# Edits to a minibinder against 8-oxo-dGTP diphosphatase

The binder covered a surface of loops, strands and a short stretch of helix on 8-oxo-dGTP diphosphatase from Lactobacillaceae, where hydrophobic side chains lay beside charged ones. All structures and binding outcomes described here were computed, not measured.

Target sequence: MSKIQVVGAIIIKDHKLLAAQRASNRVLGGYWEFPGGKIEPSETPEAAMSRELKEEFGAKATVFEKFSIDGIAELEFGEVILHCYYVRLDSNISKTIAHDELRWVTPDEALALDWAPSDVAVIKALAKTGFNYEY

Starting binder sequence: NEEAKREIKEVFLKVALVFRYLLEDDEDMTDKQLNYFEKKLKEILKDPYLSPKNRKQAKLALKMLKEVRKEQEARRQ

Co-folded model of the target and the binder:
């Protein structure tokens, strides 16, 4: 049974969340997600979060506190646990290698997107906050 | 039947999510894992309530699984 630990970035600016649309030629392509990826062996969640944003966006970031709701998907041969962290981008996004679109969304706009299954519980809870996190 | 549509959607999305992250592993998937996902994806594709969008995604996932199996076998040789 595989346990897959994943980090996702809650990036808020001016009361909008940065949502990322998975590239259409990938598994779950066209679904929306918090940008991030797997935590590698011997990696802290914070280090994984910084590494993924650098790899995917070419961006520097400061990782802040963990959001209280995890995303969970369980199967017989695997469990995915998504740990989302508030993240401030400290540089511009210079590339987008894994996503077809990046979109700044309000809470209502976010709830209208088709989110990947691990991310649905997180976005529903997060949207209630009004995307007003202060770094 | 709206309940049947929701049920198969949920099953597919969970299967696809776990499969996606196992594909992103540095480690190869085992034959048991590959066989499990192949069986599940084929069962999902037989369900008449699966949406056209998710039917296309399930076909893509199955294609990728076959490519992964081929690639892993080539590395063993």
């Amino acid at each position: 049974m595989s346990k897959i630990q994943v980090v996702g970035a809650i990036i808020i600016k001016d009361h909008k969340l940065l949502a990322a649309q998975r590239a259409s030629n990938r598994v779950l392509g066209g679904y929306w997600e918090f940008p991030g990826g797997k935590i590698e062996p011997s990696e802290t969640p914070e280090a994984a979060m910084s590494r993924e944003l650098k790899e995917e966006f070419g961006a520097k970031a400061t990782v802040f506190e963990k959001f209280s709701i995890d995303g969970i998907a369980e199967l017989e041969f695997g469990e995915v646990i998504l740990h989302c962290y508030y993240v401030r981008l400290d540089s511009n996004i210079s590339k987008t290698i894994a996503h077809d679109e990046l979109r700044w969304v309000t809470p209502d706009e976010a709830l209208a997107l088709d989110w990947a299954p691990s991310d649905v519980a997180v976005i529903k809870a997060l949207a209630k906050t009004g995307f007003n996190y202060e770094y | 039947n709206e309940e049947a549509k929701r049920e198969i959607k949920e099953v597919f999305l969970k299967v696809a999510l776990v499969f996606r992250y196992l594909l992103e592993d540095d480690e190869d998937m085992t034959d048991k894992q590959l066989n499990y996902f192949e069986k599940k994806l084929k069962e999902i594709l037989k369900d008449p309530y699966l949406s056209p969008k998710n039917r296309k995604q399930a076909k893509l996932a199955l294609k990728m699984l076959k490519e992964v199996r081929k690639e892993q076998e080539a590395r063993r040789q």

The 77-residue binder laid helix 1 across this surface, with helices 2 and 3 reaching separate target loops. Each step edited the best design so far, called the reference, and was compared with it. Edits were carried forward only where stated.

## The hydrophobic face and its borders

Step 1 combined Leu17→Phe, Leu22→Phe and Tyr36→Val. Leu17 had rested against target Leu28, Val80, Pro117 and Ser118, Leu22 against target Ile4, and Tyr36 against target Glu76 and Phe77. The edits were predicted to hurt binding. Phe17 added target Ala73 and Ala116 and Phe22 added target Phe77, but Val36 lost target Glu76. Binder Val15 and Val18 also lost contacts, suggesting that the rings displaced helix 1.

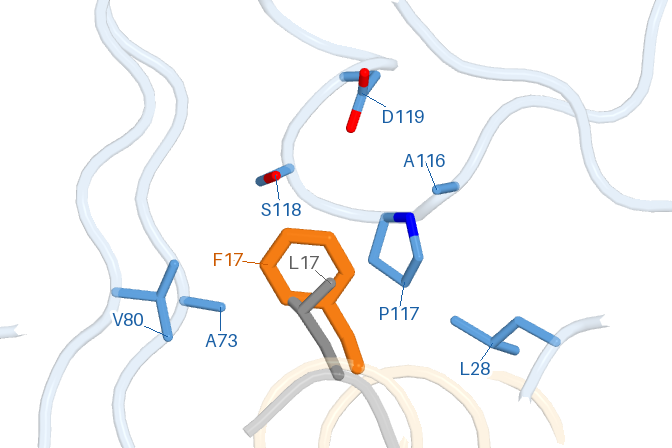
Leu17→Phe near target Leu28, Val80 and Pro117, with the old side chain gray, the new one orange and target residues blue. Only one of the repeated predictions is pictured each time, with dashes for its possible hydrogen bonds; the text goes by what most predictions agree on, which may be fewer bonds.

Step 2 made Asp26→Lys, Lys32→Met and Tyr36→Trp. Asp26 had no steady partner, while Lys32 and Tyr36 shared target Phe77. Carrying these edits, the modelled complex appeared about as stable as the reference. Trp36 reached target Leu75 and hydrogen-bonded to target Glu76, perhaps offsetting the contact lost by Met32.

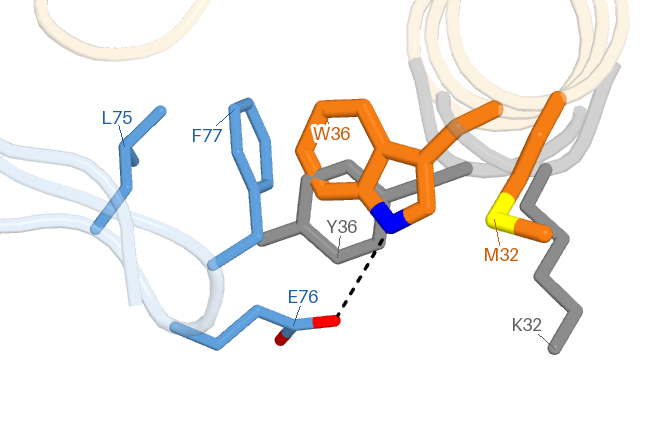
Tyr36→Trp and Lys32→Met beside target Leu75, Glu76 and Phe77.

Step 3 introduced Phe19→Leu, Leu23→Tyr and Lys53→Asn. Phe19 had covered target Val27, which Leu23 only grazed, and Lys53 had met target Tyr31 and Asp114. The variant's predicted affinity seemed about the same as the reference's. Leu19 and Asn53 made no lasting contact, but Tyr23 took over target Val27, possibly compensating.

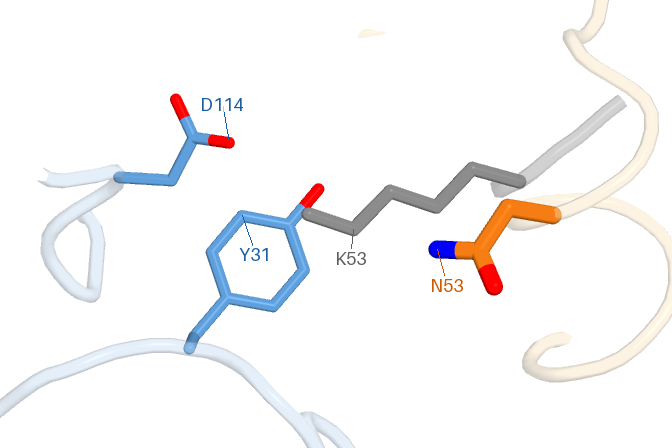
Lys53→Asn with target Tyr31 and Asp114.

Step 4 joined Asp25→Glu, Gln33→Ile and Tyr36→Trp. Asp25 had formed a salt bridge with target Lys38, Gln33 had brushed target Ser2 and Phe77, and Tyr36 had touched target Glu76 and Phe77. Against the reference, predicted binding was far weaker. Glu25 and Ile33 found no steady partner, Trp36 held only target Phe77, and binder Glu24 lost target Arg26. The two broken salt bridges may have contributed.

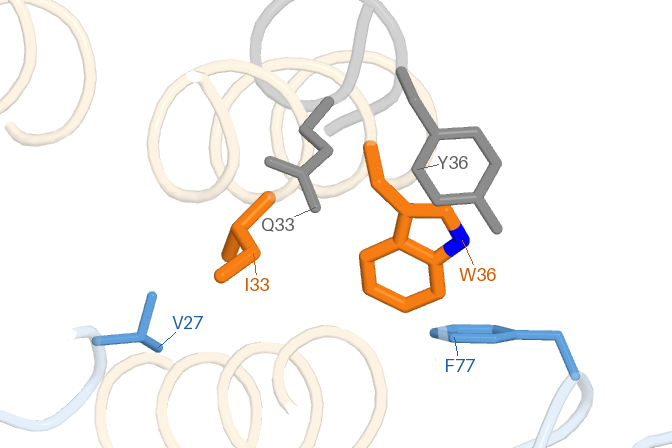
Tyr36→Trp and Gln33→Ile with target Val27 and Phe77, the old binder superimposed on the new pose.

## The target's Leu28 loop and nearby charges

Step 5 made Asp25→Ser, Lys53→Arg and Gln57→Asn. Asp25 and Lys53 had paired with target Lys38 and Asp114, respectively, and Gln57 had hydrogen-bonded to the backbone of target Leu28 and Gly29. Together the edits were predicted to help binding, and this design became the reference. Ser25 hydrogen-bonded to target Lys38, while Arg53 and Asn57 preserved the earlier interactions. Binder Glu24 gained a salt bridge to target Arg22, and binder Leu60 reached target Arg26. Shorter side chains at 25 and 57 may have allowed a closer fit, though no edit was isolated.

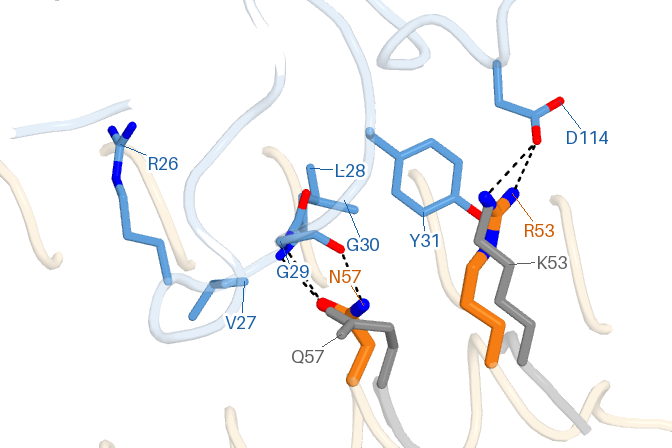
Gln57→Asn and Lys53→Arg with target Leu28, Gly29, Tyr31 and Asp114.

Step 6, Asn57→Met, changed only the residue bonded to that target backbone. With this edit, the modelled complex appeared less stable than the reference. Met57 lay against target Leu28 and Tyr31 without the hydrogen bonds, suggesting that nonpolar contact could not replace an amide here.

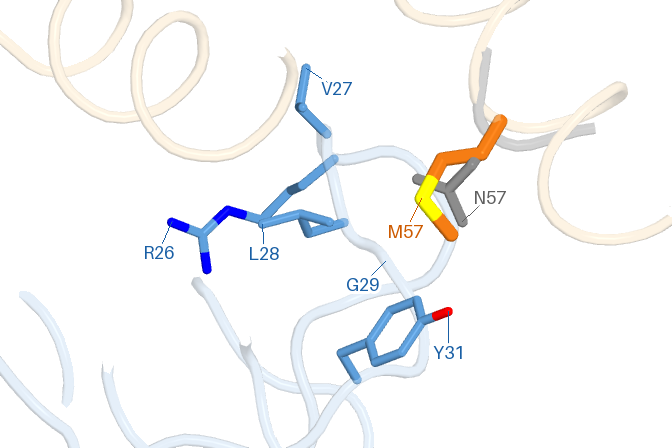
Asn57→Met beside target Leu28, Gly29 and Tyr31.

Step 7 tested Arg20→Leu. Arg20 had touched target Arg22, Val27 and Leu28 and formed a salt bridge with target Glu33, despite the nearby positive charges of target Arg22 and Arg26. Predicted affinity was far lower than the reference's. Leu20 scarcely reached the target, and binder Glu24 lost both its salt bridges. Arginine's reach and pairing apparently outweighed any repulsion.

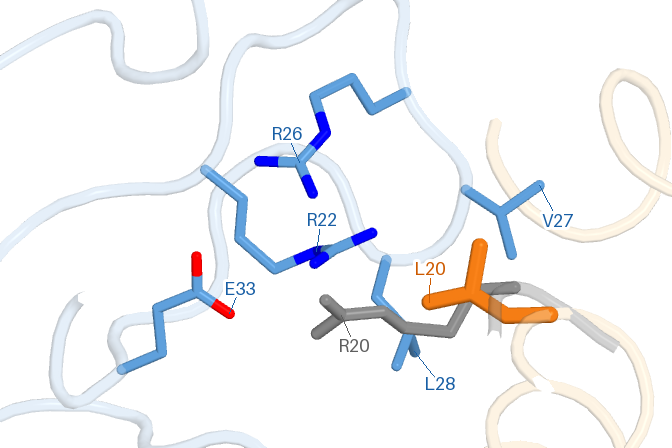
Arg20→Leu among target Arg22, Arg26, Val27 and Glu33.

Step 8 combined Val18→Leu, Ser25→Trp and Asn57→Lys. Val18 had touched target Leu75 and Gly78, Ser25 target Lys38, and Asn57 target Leu28 and Gly29. Relative to the reference, computed binding was far weaker. The binder could not be placed reliably, so no contacts were available to explain the result.

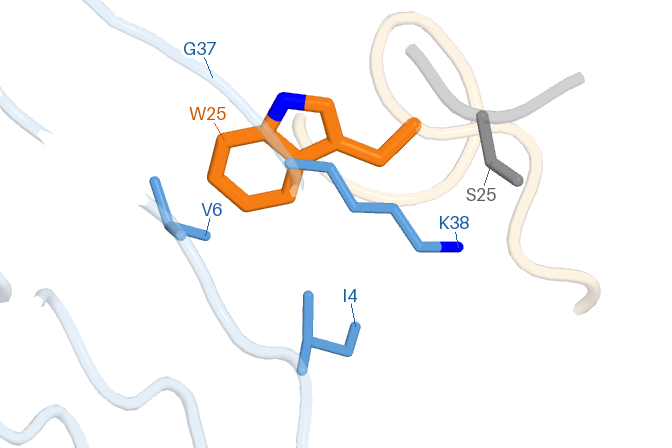
Ser25→Trp with target Ile4, Val6 and Lys38.

## Helix 1 and the target's Phe77 loop

Step 9 made Leu17→Ala, Arg20→Leu and Glu24→Phe. Leu17 had sat among target Leu28, Val80 and Pro117, Arg20 had paired with target Glu33, and Glu24 with target Arg22 and Arg26. The set was predicted to hurt binding greatly. Ala17 made only glancing contact, Leu20 touched target Leu28, and Phe24 met target Lys38. The lost salt bridges probably mattered, as Arg20→Leu alone had suggested.

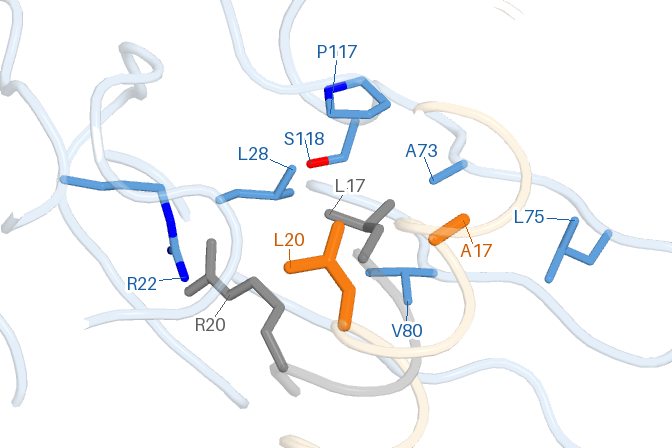
Arg20→Leu and Leu17→Ala with target Arg22, Leu28, Val80 and Pro117.

Step 10 introduced Leu17→Trp, Tyr21→Thr and Tyr36→Trp. Leu17 had occupied the same patch, Tyr21 had covered target Ile4, Val6 and Val80, and Tyr36 had met target Phe77. Carrying these edits, the computed complex appeared less stable than the reference. Both tryptophans found new partners, but Trp17 lost target Pro117 and Thr21 touched only target Lys38. Uncovering the hydrophobic strand residues was a plausible cost.

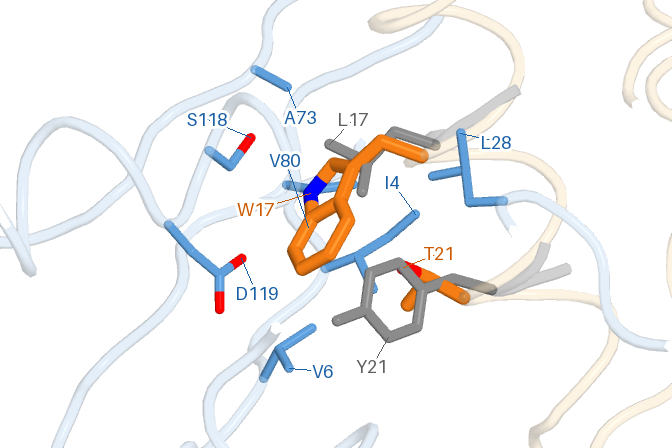
Leu17→Trp and Tyr21→Thr near target Ile4, Val6, Leu28 and Val80.

Step 11 comprised Leu13→Ala, Ser25→Asp and Met64→Glu. Leu13 had contacted target Tyr31 and Pro117, Ser25 target Lys38, and Met64 target Val27. The variant's expected affinity was lower than the reference's. Ala13 kept its partners and Asp25 paired with target Lys38, but Glu64 disengaged and binder Arg20 lost target Glu33. Either loss could have contributed.

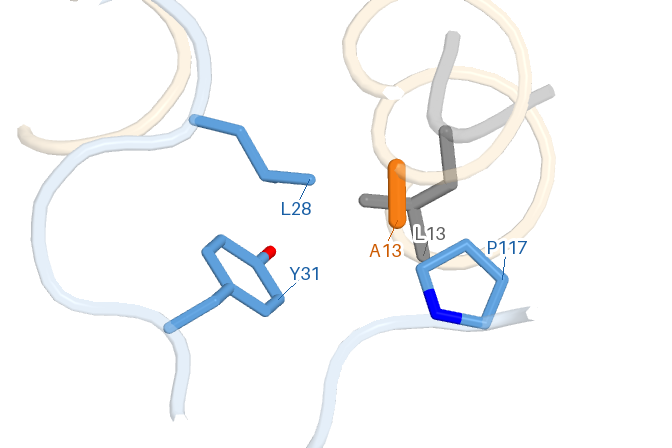
Leu13→Ala with target Leu28, Tyr31 and Pro117.

Step 12 made Val18→Glu, where valine had touched target Leu75 and Gly78. Against the reference, predicted binding was stronger, and the edit was carried forward. Glu18 lay along target Leu75, Glu76 and Phe77 and hydrogen-bonded to the backbone of the latter two. A carboxylate can accept bonds from backbone NH groups, which probably explained its fit beside an acidic residue.

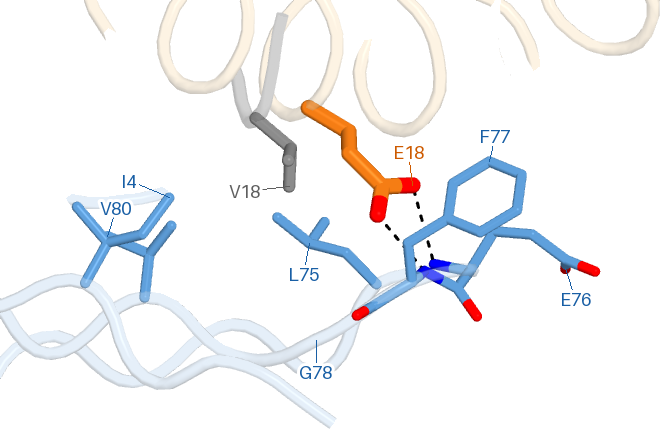
Val18→Glu beside target Leu75, Glu76, Phe77 and Gly78.

## Around target Tyr31 and Glu33

Step 13 combined Leu13→Ala, Leu23→Gln and Asn54→Asp. Leu13 had touched target Tyr31 and Pro117, Leu23 had grazed target Val27, and Asn54 had hydrogen-bonded to target Tyr31. The edits were predicted to leave binding essentially unchanged. Ala13 lost that tyrosine, but Asp54 kept the bond and binder Arg53 added another, perhaps compensating.

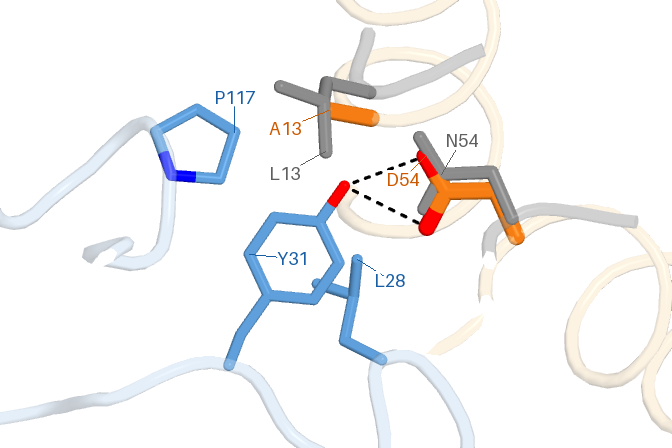
Leu13→Ala and Asn54→Asp near target Tyr31 and Pro117.

Step 14 made Ala16→Trp, Arg20→Gln and Leu60→Glu. Ala16 had faced target Leu28, Arg20 had paired with target Glu33, and Leu60 had met target Asn25 and Arg26. With these edits, the modelled complex appeared far less stable than the reference. Trp16 added target Val27, but Gln20 lacked the salt bridge, Glu60 disengaged, and binder Leu17 left target Pro117 and Ser118. Crowding and lost charge pairing were both plausible causes.

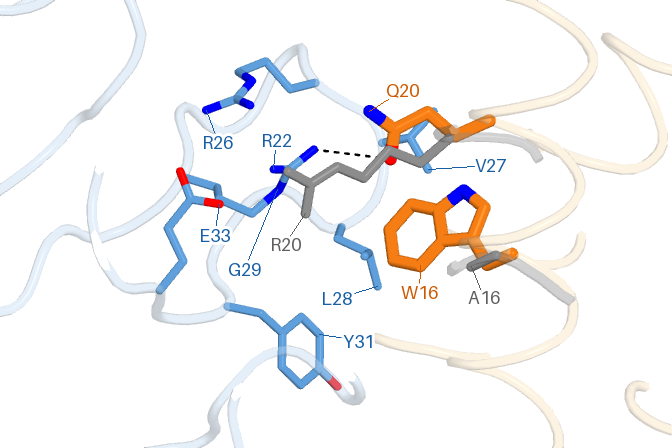
Arg20→Gln and Ala16→Trp with target Arg22, Val27, Leu28 and Glu33.

Step 15 introduced Leu13→Trp, Arg20→Asp and Tyr36→Arg, at positions whose target partners had included Tyr31, Glu33 and Phe77, respectively. Predicted affinity fell far below the reference's. Asp20 formed a salt bridge with target Arg22, and Arg36 with target Glu76. These apparently could not offset losing the link to target Glu33 and binder Glu18's hydrogen bond to target Phe77.

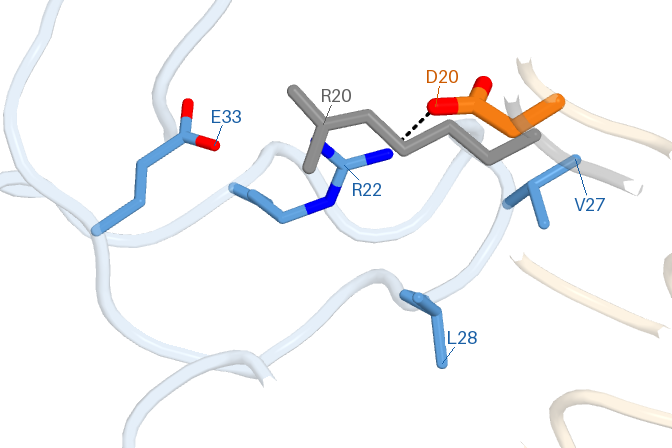
Arg20→Asp near target Arg22, Val27 and Glu33.

## Helices 1 and 3 along the target loops

Step 16 tested Lys56→Arg at a position without a steady target partner. Compared with the reference, computed binding was about equivalent. Arg56 also stayed free, consistent with a conservative edit outside the interface.

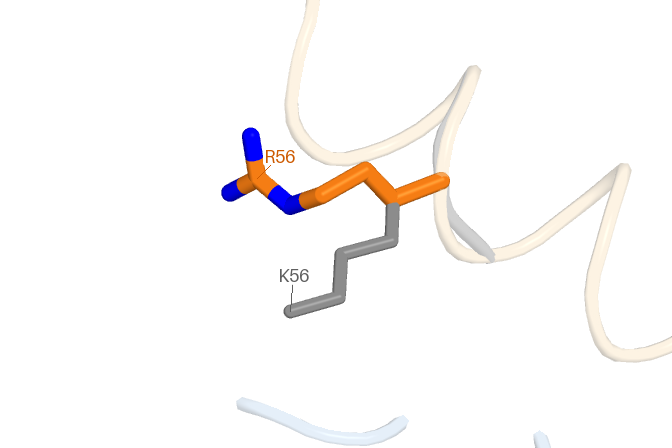
Lys56→Arg, with no target residue near enough to draw.

Step 17 joined Glu18→Asp, Glu24→Asp and Asn57→Val. Glu18 and Asn57 had bonded to the backbones of their target loops, while Glu24 now only brushed target Arg26 and Lys38. The edits were predicted to hurt binding greatly. Asp18 kept its hydrogen bonds and Asp24 remained marginal, whereas Val57 lost the bonds to target Leu28 and Gly29, a likely but unisolated cause.

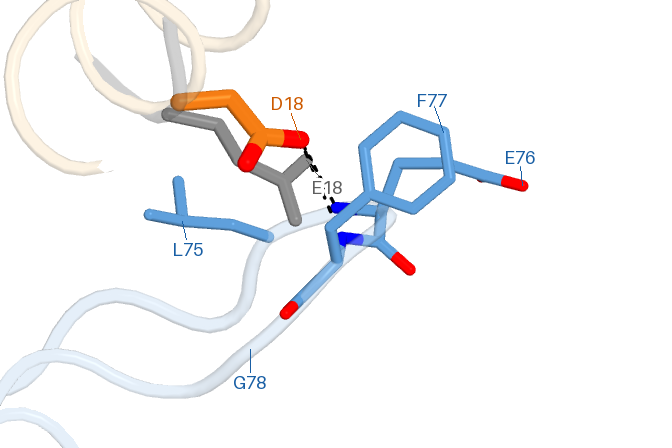
Glu18→Asp beside target Leu75, Glu76 and Phe77.

Step 18 made Leu13→Ala alone, trimming a side chain that had touched target Tyr31 and Pro117. Carrying it, the modelled complex appeared about as stable as the reference. Ala13 retained only the proline contact, and binder Asn57 lost target Leu28, while binder Leu17 gained target Leu75. Leucine's bulk therefore seemed dispensable at position 13.

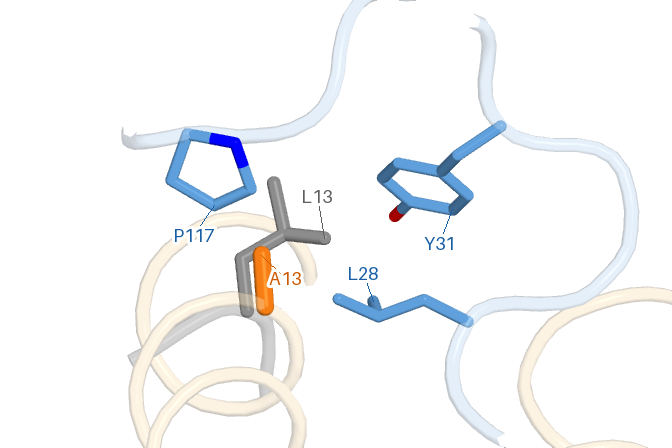
Leu13→Ala near target Leu28, Tyr31 and Pro117.

Step 19 tested Ala16→Arg, where alanine had rested on target Leu28. The variant's predicted affinity was far lower than the reference's. Arg16 met target Val27 instead, binder Leu17 lost target Pro117 and Ser118, and binder Lys14 lost target Leu75. The long side chain probably pushed helix 1 out of place, as tryptophan may have done.

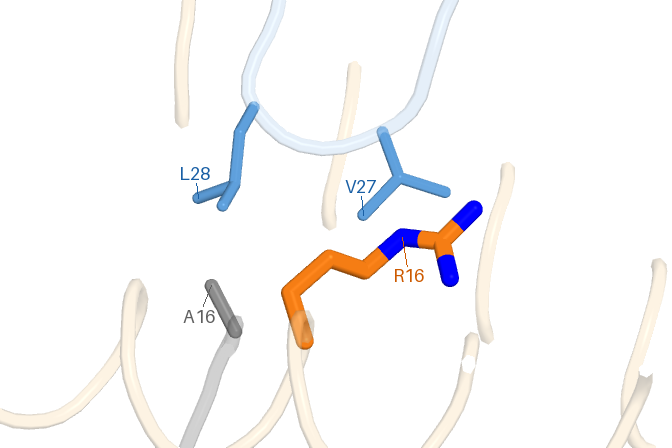
Ala16→Arg beside target Val27 and Leu28.

## The whole interface

The best design came from step 12 and carried Val18→Glu, Asp25→Ser, Lys53→Arg and Gln57→Asn. It was predicted to bind far better than the starting design, with a confidently modelled interface.

Final binder sequence: NEEAKREIKEVFLKVALEFRYLLESDEDMTDKQLNYFEKKLKEILKDPYLSPRNRKNAKLALKMLKEVRKEQEARRQ

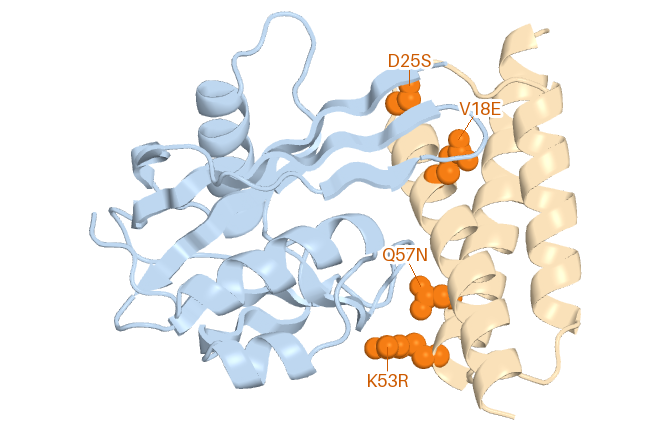
The final complex, with the target pale blue, the binder pale orange and side chains that differ from the start as orange spheres.

The predictions favored a hydrophobic binder face flanked by hydrogen bonds to the target's backbone. A carboxylate at binder position 18 suited target Glu76 and Phe77, and an amide at 57 suited target Leu28 and Gly29. Between them, binder Leu17 covered target Leu28 and Pro117, and binder Tyr21 covered target Ile4, Val6 and Val80, although neither was edited alone. Binder Ser25, Arg53 and Asn57 were favored as a group, with Arg53 pairing with target Asp114. At the edges, helix 2 gathered around target Phe77, and binder Phe19 and Met64 covered target Val27. Alanine at binder position 13 and arginine at 56 were tolerated.

Above all, the predictions favored keeping binder Arg20 within reach of target Glu33 and a small side chain at binder position 16. They disfavored every tested replacement of Arg20, bulk at 16, and side chains at 57 that gave up the backbone hydrogen bonds.